# A nanobody against an S1 motif domain-containing protein

A surface rich in carboxylates poses a problem for any binder: charged groups are well solvated, and covering them costs energy unless the partner replaces the water they lose. The target here, an S1 motif domain-containing protein from an unclassified Synechococcus, presented such a surface, with acidic and nonpolar residues mingled across strands and loops.

Target sequence, possibly one domain of the protein: MARKNRRKIRGTDGDDELIGTKKKNKLYGYDGDDVIDGGAGGKNKAWGGNGADTFVTRDSKGYLKIMDFEVGRDLIEFCGCASTRIEMRGDNAWILKGSTVKAVVVGVDESDLTMDFANGIIF

Starting nanobody: EVQLVESGGRLVRTGGSLRLSCAASGLTFGMYYMSWFRQAPGKEREVVADISLIGYNTWHADFVKGRFTISRDNAKNTVYLQMNSLKPEDTAVYYCARRKSWDPGEYDHWGQGTQVTVSS

Predicted complex (target, then binder):
Amino acid sequence: MARKNRRKIRGTDGDDELIGTKKKNKLYGYDGDDVIDGGAGGKNKAWGGNGADTFVTRDSKGYLKIMDFEVGRDLIEFCGCASTRIEMRGDNAWILKGSTVKAVVVGVDESDLTMDFANGIIF
Amino acid sequence: EVQLVESGGRLVRTGGSLRLSCAASGLTFGMYYMSWFRQAPGKEREVVADISLIGYNTWHADFVKGRFTISRDNAKNTVYLQMNSLKPEDTAVYYCARRKSWDPGEYDHWGQGTQVTVSS
Repeated sequence: MARKNRRKIRGTDGDDELIGTKKKNKLYGYDGDDVIDGGAGGKNKAWGGNGADTFVTRDSKGYLKIMDFEVGRDLIEFCGCASTRIEMRGDNAWILKGSTVKAVVVGVDESDLTMDFANGIIF
Repeated sequence: EVQLVESGGRLVRTGGSLRLSCAASGLTFGMYYMSWFRQAPGKEREVVADISLIGYNTWHADFVKGRFTISRDNAKNTVYLQMNSLKPEDTAVYYCARRKSWDPGEYDHWGQGTQVTVSS
């Protein structure tokens, strides 16, 4: 008997820190300046909502599918590693470390994203 | 309300080691980049080291690279500065500070500082 393993994790309208589990999660920041961390191993979906949100990647096998990234407002934290690159697949920007997917930015072109390796952020 | 409290500063000999701690009170420690600054008498405050939200990415100023290591333990709301191979020019008051991840130039809270003195 198969069961959907995604968990919904909801913030408030204030500034929140959302941390995913080892399972697939849906993370909702709502309003406020939120930090959204997909956790140790799931393939997660994240909605920052309104505000300046930070999406955290981890050096783990899971990744974060960012559903509503706001160019010019939101940030993605990565390792700053030289092996990190952005690759377009369809209409989505895929953030890779070597061959491993670290995040997917839905509906955003790579030309609208800037990688700052020194600070470990994409914005 | 947020407070940042540094500890561990003391008098040490040249070549010695020291570990500074900065304990944060309040909520949401994991939402902030943490930094160590220092200020020697008669000099401007300067950044020593930075650490990202979960400690995945760190930066150290060239004048301390290889000697100092920043780390953090988010379960304890604490950031650390391990200081090795200390020199007299490292004598300063050391401060921790925090900033939101989306505003790399804007520190919104500072500790009171801890004095490090390195003798010849």

All structures and binding outcomes were computed, not measured. Numbering runs sequentially along each chain and follows no antibody scheme. Each step was compared with the incumbent, the best design up to that point.

## Step 1: L53V

The change shortened L53 in the binder's CDR2, whose contacts were unknown because the starting design could not be placed reliably on the target. For L53V, the predicted binding verdict was unfavorable. The variant was also unplaced, leaving no structural explanation.

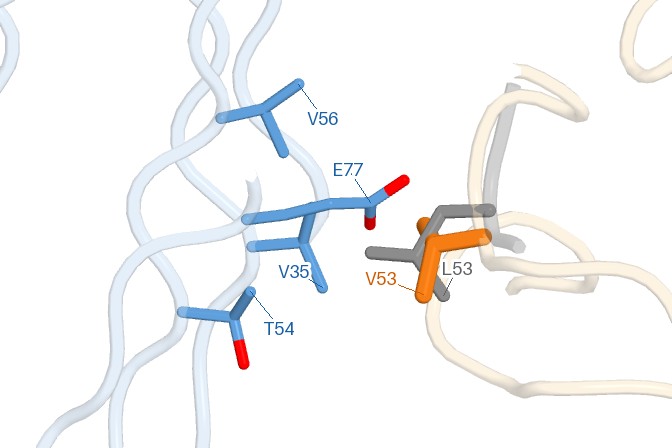
L53V, with the old side chain gray, the new one orange, and target V35, T54, V56 and E77 blue. Here and below, any dashes link polar atoms that lie close in one sampled model; the text counts only contacts that most of the models share.

## Step 2: M31F+Y33R

Two CDR1 residues, their partners still undefined, became phenylalanine and arginine. The M31F+Y33R variant probably bound worse, according to the prediction. No dependable complex emerged, and neither change could be blamed individually.

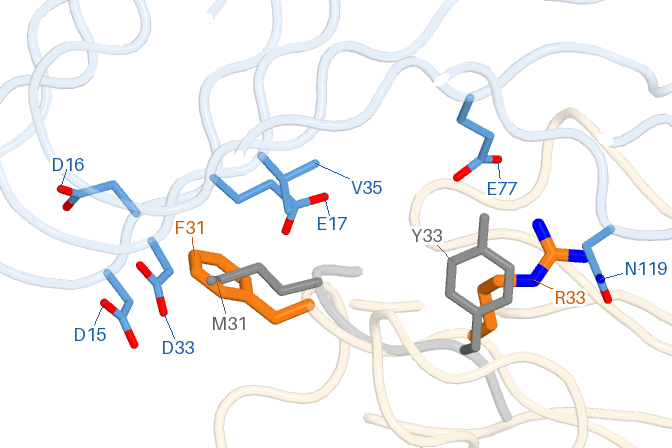
M31F+Y33R beside target D15, D16, E17, V35 and E77.

## Step 3: Y56E

Glutamate replaced Y56 in CDR2, another residue without assignable contacts. Applied to this binder, Y56E yielded a tighter predicted binder, which became the incumbent. The complex was now well defined: E56 lay against target R58, D59 and C79 and hydrogen-bonded to the D59 backbone. A carboxylate plausibly suited the local positive charge of R58, despite the acidity of the wider surface.

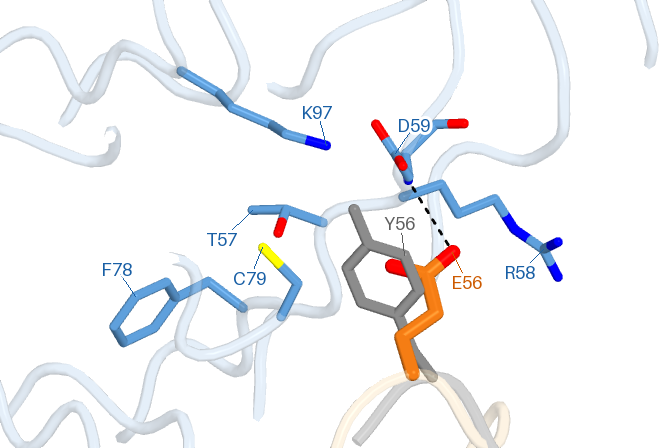
Y56E near target R58, D59 and C79.

## Step 4: I54S+E56Y

In CDR2, serine replaced I54, which had leaned on target V56 and R58, while E56, beside R58, D59 and C79, reverted to tyrosine. Predicted binding after I54S+E56Y was far weaker. The binding geometry became uncertain again, as it had been in every earlier design with Y56.

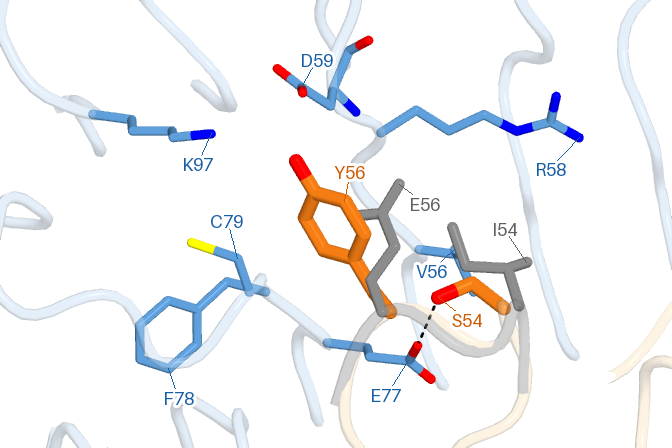
I54S+E56Y with target V56, R58, D59, E77 and C79.

## Step 5: I54S

The serine was next introduced alone, removing the isoleucine that met target V56 and R58. The modelled I54S variant seemed to bind about as strongly as the incumbent, which stayed in place. S54 hydrogen-bonded to target E77 through backbone and side chain. Binder S52 also bonded to E77, while L53 reached target V56 and W102 reached target I121. These gains apparently offset the lost packing, implicating E56Y in the preceding decline.

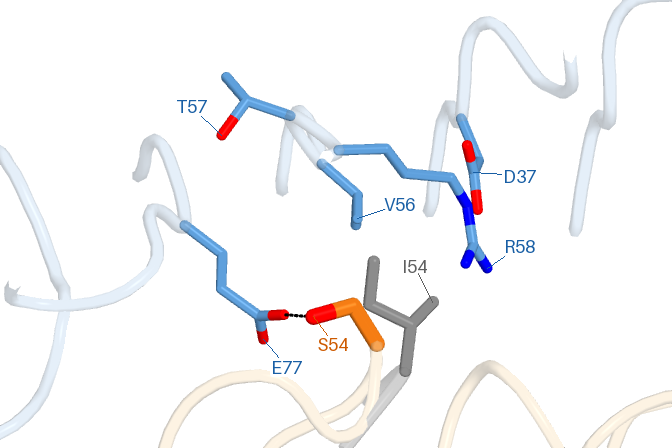
I54S among target V56, R58 and E77.

## Step 6: T28K+N57L+W102H

All three binding loops were changed. T28 in CDR1 had grazed target E17, N57 in CDR2 had bonded to the C79 backbone and touched G120, and W102 in CDR3 had rested on D33 and A52. For T28K+N57L+W102H, the computed binding verdict was favorable, and all were carried forward.

K28 hydrogen-bonded to the target's D15 backbone and lay along E17, while L57 met N119. H102 fitted against target A52, D53 and L75 and bonded to the R73 backbone. The new backbone bonds may have outweighed the one surrendered.

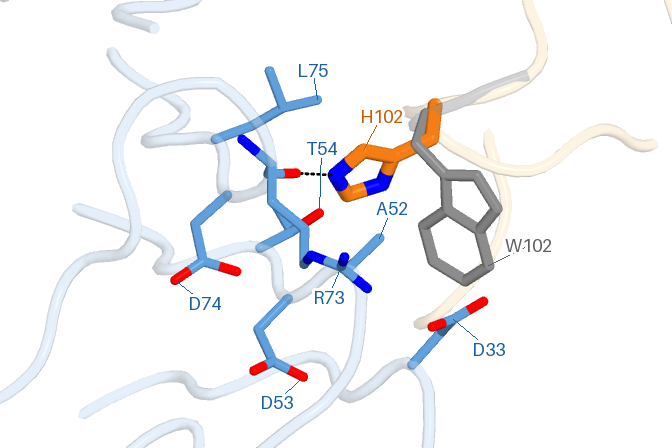
W102H with target D33, A52, D53, R73 and L75.

## Step 7: L57N

Binder L57, in contact with target N119, was returned to asparagine. The L57N variant probably bound better, by prediction, and became the incumbent, retaining K28, E56 and H102. N57 recovered its bond to the target's C79 backbone and its contact with G120, and binder E56 regained C79. An amide can satisfy a backbone polar group where leucine cannot, so the previous gain had evidently come despite N57L.

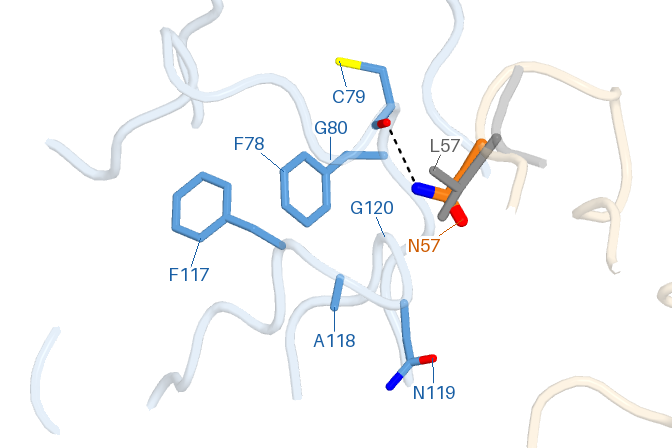
L57N beside target C79, N119 and G120.

## Step 8: K28T+M31F+E56Y

In the incumbent, K28 bonded to the target's D15 backbone and formed a salt bridge with D16. M31 lay across D15, D16, E17 and V35, and E56 engaged R58, D59 and C79. Replacing them through K28T+M31F+E56Y yielded a far looser predicted binder. No trustworthy arrangement remained. The tyrosine was already suspect, although either CDR1 change could have contributed.

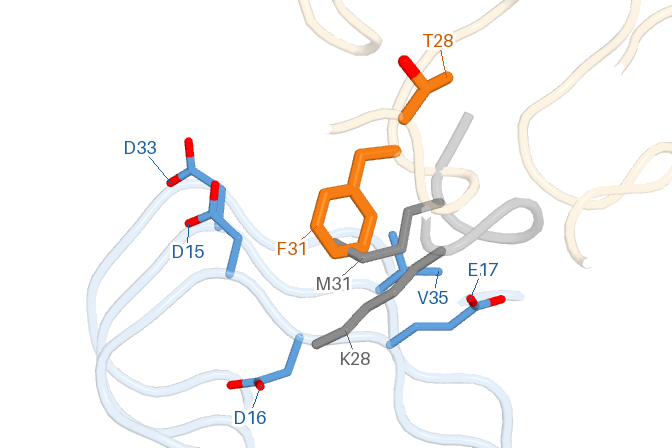
K28T and M31F near target D15, D16, E17 and V35.

## Step 9: K28T+H102P

This pair removed the lysine bonded to target D15 and D16 and the histidine that met A52, D53, L75 and the R73 backbone. Computed binding after K28T+H102P was far weaker. T28 only brushed target E17, and P102 touched L75 and I121 without hydrogen bonding. Binder Y33 gained a bond to E77, while N57 left G120. Losing polar anchors in both CDR1 and CDR3 was the likely cost.

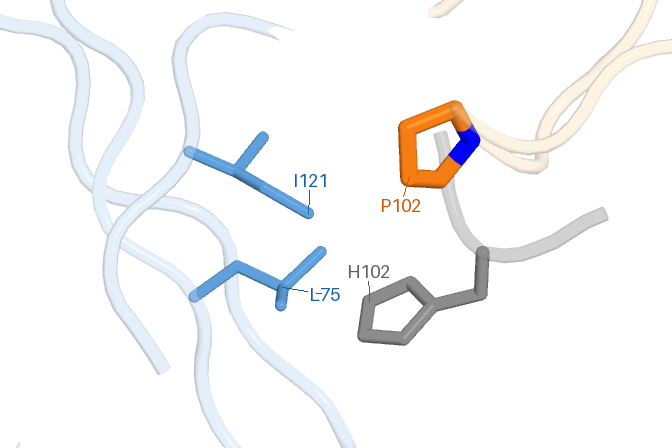
H102P with target L75 and I121, the old binder superposed on the new pose.

## Step 10: Y33N+L53F

Binder Y33 had skirted target E77, N119 and I121, whereas L53 sat against V35, T54 and E77 and made a backbone hydrogen bond to E77. The Y33N+L53F variant seemed, in the prediction, to bind far less strongly than the incumbent. It had no settled placement. Together with L53V, this hinted that leucine's size mattered, though Y33N confounded the comparison.

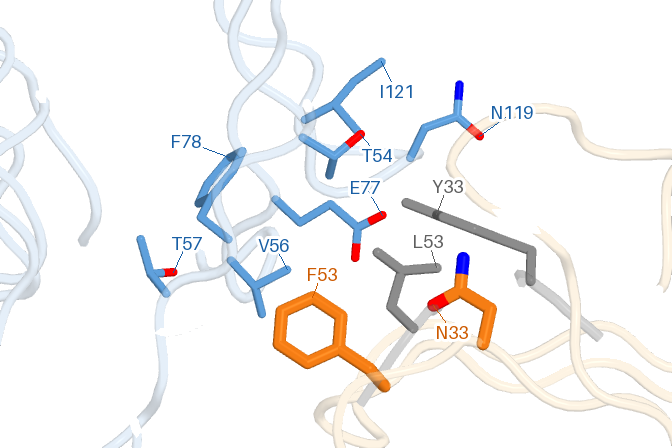
Y33N+L53F with target T54, V56, E77, N119 and I121.

## Step 11: I54S+E56Y+H102Q

The changes replaced I54 at target V56 and R58, E56 at R58, D59 and C79, and H102 at A52, D53, R73 and L75. For I54S+E56Y+H102Q, the predicted binding verdict was strongly unfavorable.

S54 bonded to target E77, and Y56 kept the glutamate's contacts. Q102 retained A52 and L75 but bonded to T54 instead of R73, while binder N57 lost its C79 bond and G120 contact. Those losses, or the missing charge at position 56, may have been responsible.

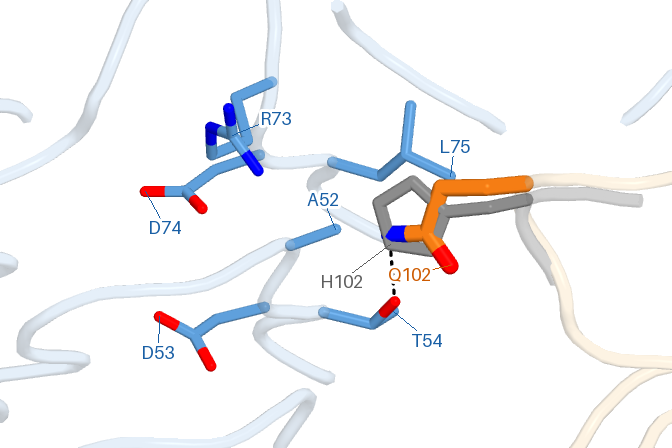
H102Q among target A52, T54, R73 and L75.

## Step 12: Y33E+S52T

Both altered residues bordered target E77: Y33 touched it lightly, and S52 in CDR2 pressed against it and formed a hydrogen bond. The Y33E+S52T variant probably bound far worse, as modelled. Its contacts could not be assigned. Repulsion between E33 and target E77 was plausible, as was crowding by threonine's extra methyl group.

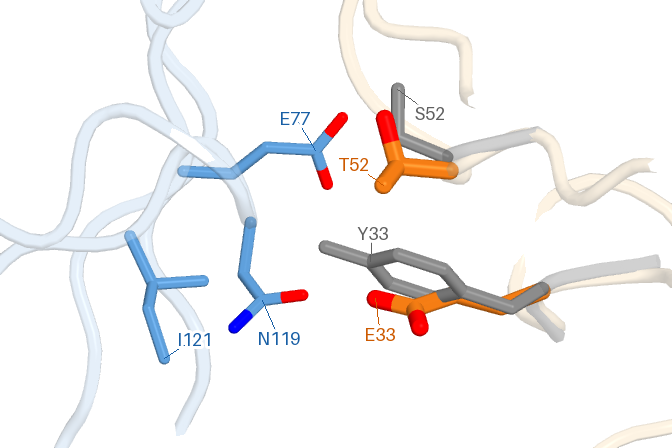
Y33E+S52T superposed on the earlier design's pose, with target E77, N119 and I121.

## Step 13: K28T+I54G+E56Y

Binder K28 had held target D15 and D16, I54 had covered V56 and R58, and E56 had met R58, D59 and C79. Applied together, K28T+I54G+E56Y yielded a far looser binder in the prediction. Neither T28 nor G54 kept a persistent contact, and Y56 touched and bonded to R58 alone. A new bond from binder S101 to target T54 apparently could not compensate for the thinned interface.

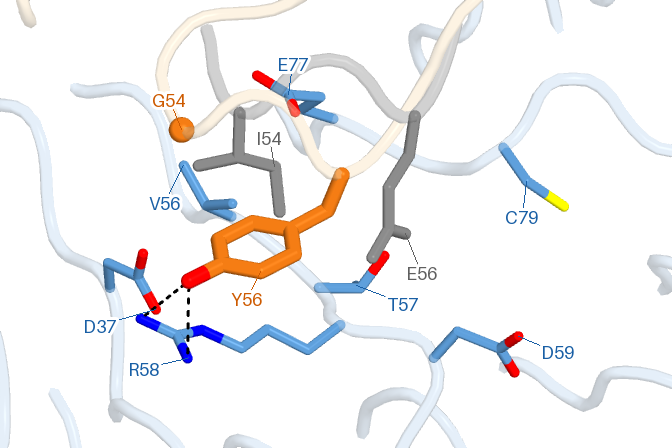
I54G and E56Y near target V56, R58, D59 and C79.

## Step 14: L53N+N57I+H102F

This step made L53 polar where it met target V35, T54 and E77. It also made N57 and H102 nonpolar where they bonded to the target backbone at C79 and R73, respectively. Expected binding after L53N+N57I+H102F was far weaker. No reliable complex was obtained. Each change plausibly mismatched its surroundings, but their effects could not be separated.

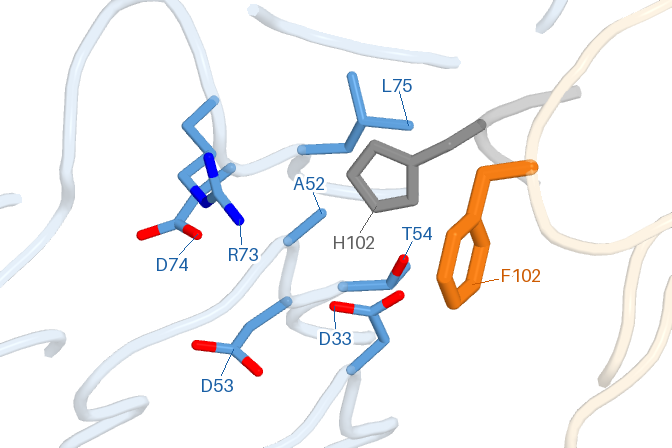
H102F overlaid on the earlier design's pose, with target A52, D53, R73 and L75.

## Step 15: G30S+M31F+E56Y

In CDR1, G30 had skimmed target E17 and V35, and M31 had spanned D15 through E17 and V35. E56 had adjoined R58, D59 and C79. The modelled G30S+M31F+E56Y variant seemed to bind far less strongly than the incumbent.

S30 bonded to target E17, F31 kept the methionine's partners except E17, and Y56 engaged only R58. Binder Y33 and N57 gained bonds to E77, but L53 lost its packing there, and N57 lost its C79 bond and G120 contact. The new hydrogen bonds apparently did not repay the disturbance of CDR2.

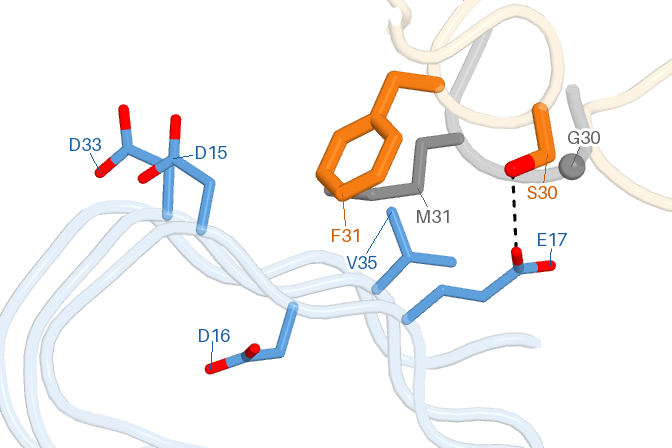
G30S and M31F beside target D15, D16, E17 and V35.

## Step 16: I54S+S101P

Serine again replaced I54 at target V56 and R58, now with proline replacing CDR3 residue S101, which had lightly touched T54 and L75. For I54S+S101P, the predicted binding verdict was favorable, and the pair entered the incumbent.

S54 bonded to target E77 through backbone and side chain, and P101 settled against T54. Binder Y33 gained a bond to E77 as S52 lost its own, and L53 reached V56. Since I54S alone had been neutral, proline may have helped by packing or by stiffening CDR3. That earlier test, however, had used a different background.

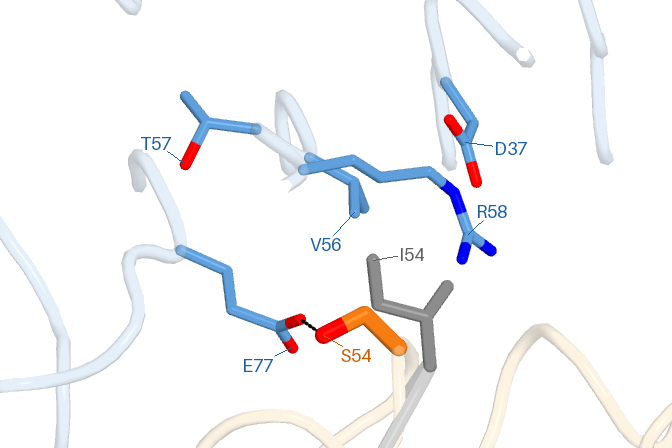
I54S with target V56, T57, R58 and E77.

## Step 17: M31E

Glutamate replaced the CDR1 methionine lying over target D15, D16, E17 and V35. The M31E variant probably bound far worse, by computation, and was not kept. It could not be positioned with confidence. The likeliest cause was a negative charge brought against an acidic stretch that the neutral methionine had covered without repulsion.

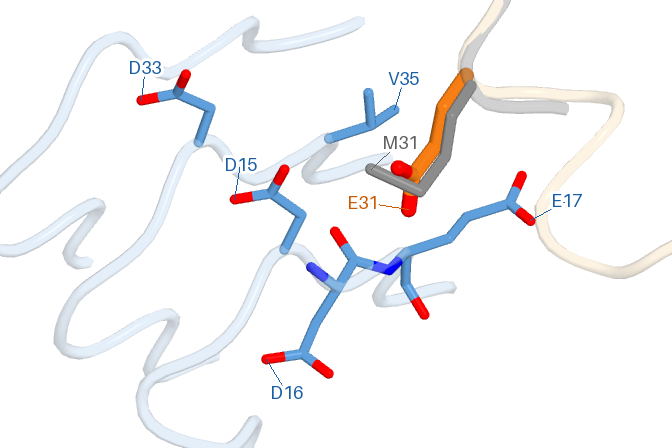
M31E overlaid on the earlier design's pose, with target D15, D16, E17 and V35.

## The resulting design: T28K+I54S+Y56E+S101P+W102H

The best design was that of step 16. It had a confidently modelled interface and was predicted to bind far better than the start.

Final sequence: EVQLVESGGRLVRTGGSLRLSCAASGLKFGMYYMSWFRQAPGKEREVVADISLSGENTWHADFVKGRFTISRDNAKNTVYLQMNSLKPEDTAVYYCARRKPHDPGEYDHWGQGTQVTVSS

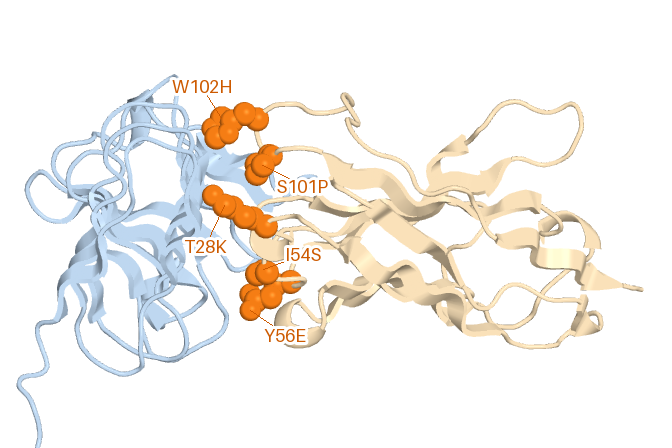
The whole final complex, with the target pale blue, the binder pale orange, and side chains differing from the start as orange spheres.

## What the target asked of a binder

The predictions favored an interface centered on CDR2. Single changes supported glutamate over tyrosine at position 56, beside target R58 and the D59 backbone, and asparagine over leucine at 57, against the C79 backbone. Leucine at 53 covered target V35 and V56 and had outranked valine in the starting background. Binder Y33, S52 and S54 surrounded target E77 with neutral hydroxyl-bearing side chains, although serine at 54 brought no gain alone.

On the flanks, the predictions favored a neutral, flexible methionine at 31, over target D15 through E17, with binder K28 bonding to the D15 backbone and K100 forming a salt bridge to D15. In CDR3 they favored proline at 101, against target T54, and histidine at 102, which combined packing with a bond to the R73 backbone. Support for K28, P101 and H102 came only from combined changes, and K100 was never varied.

The clearest things to avoid were glutamate at 31 and tyrosine at 56. Combinations that replaced Y33, put phenylalanine at 31 or 53, or removed H102 also ranked lower, though individual blame remained uncertain. Charge was best matched locally: on the same acidic target, a glutamate improved predicted binding beside an arginine and greatly weakened it beside a run of carboxylates.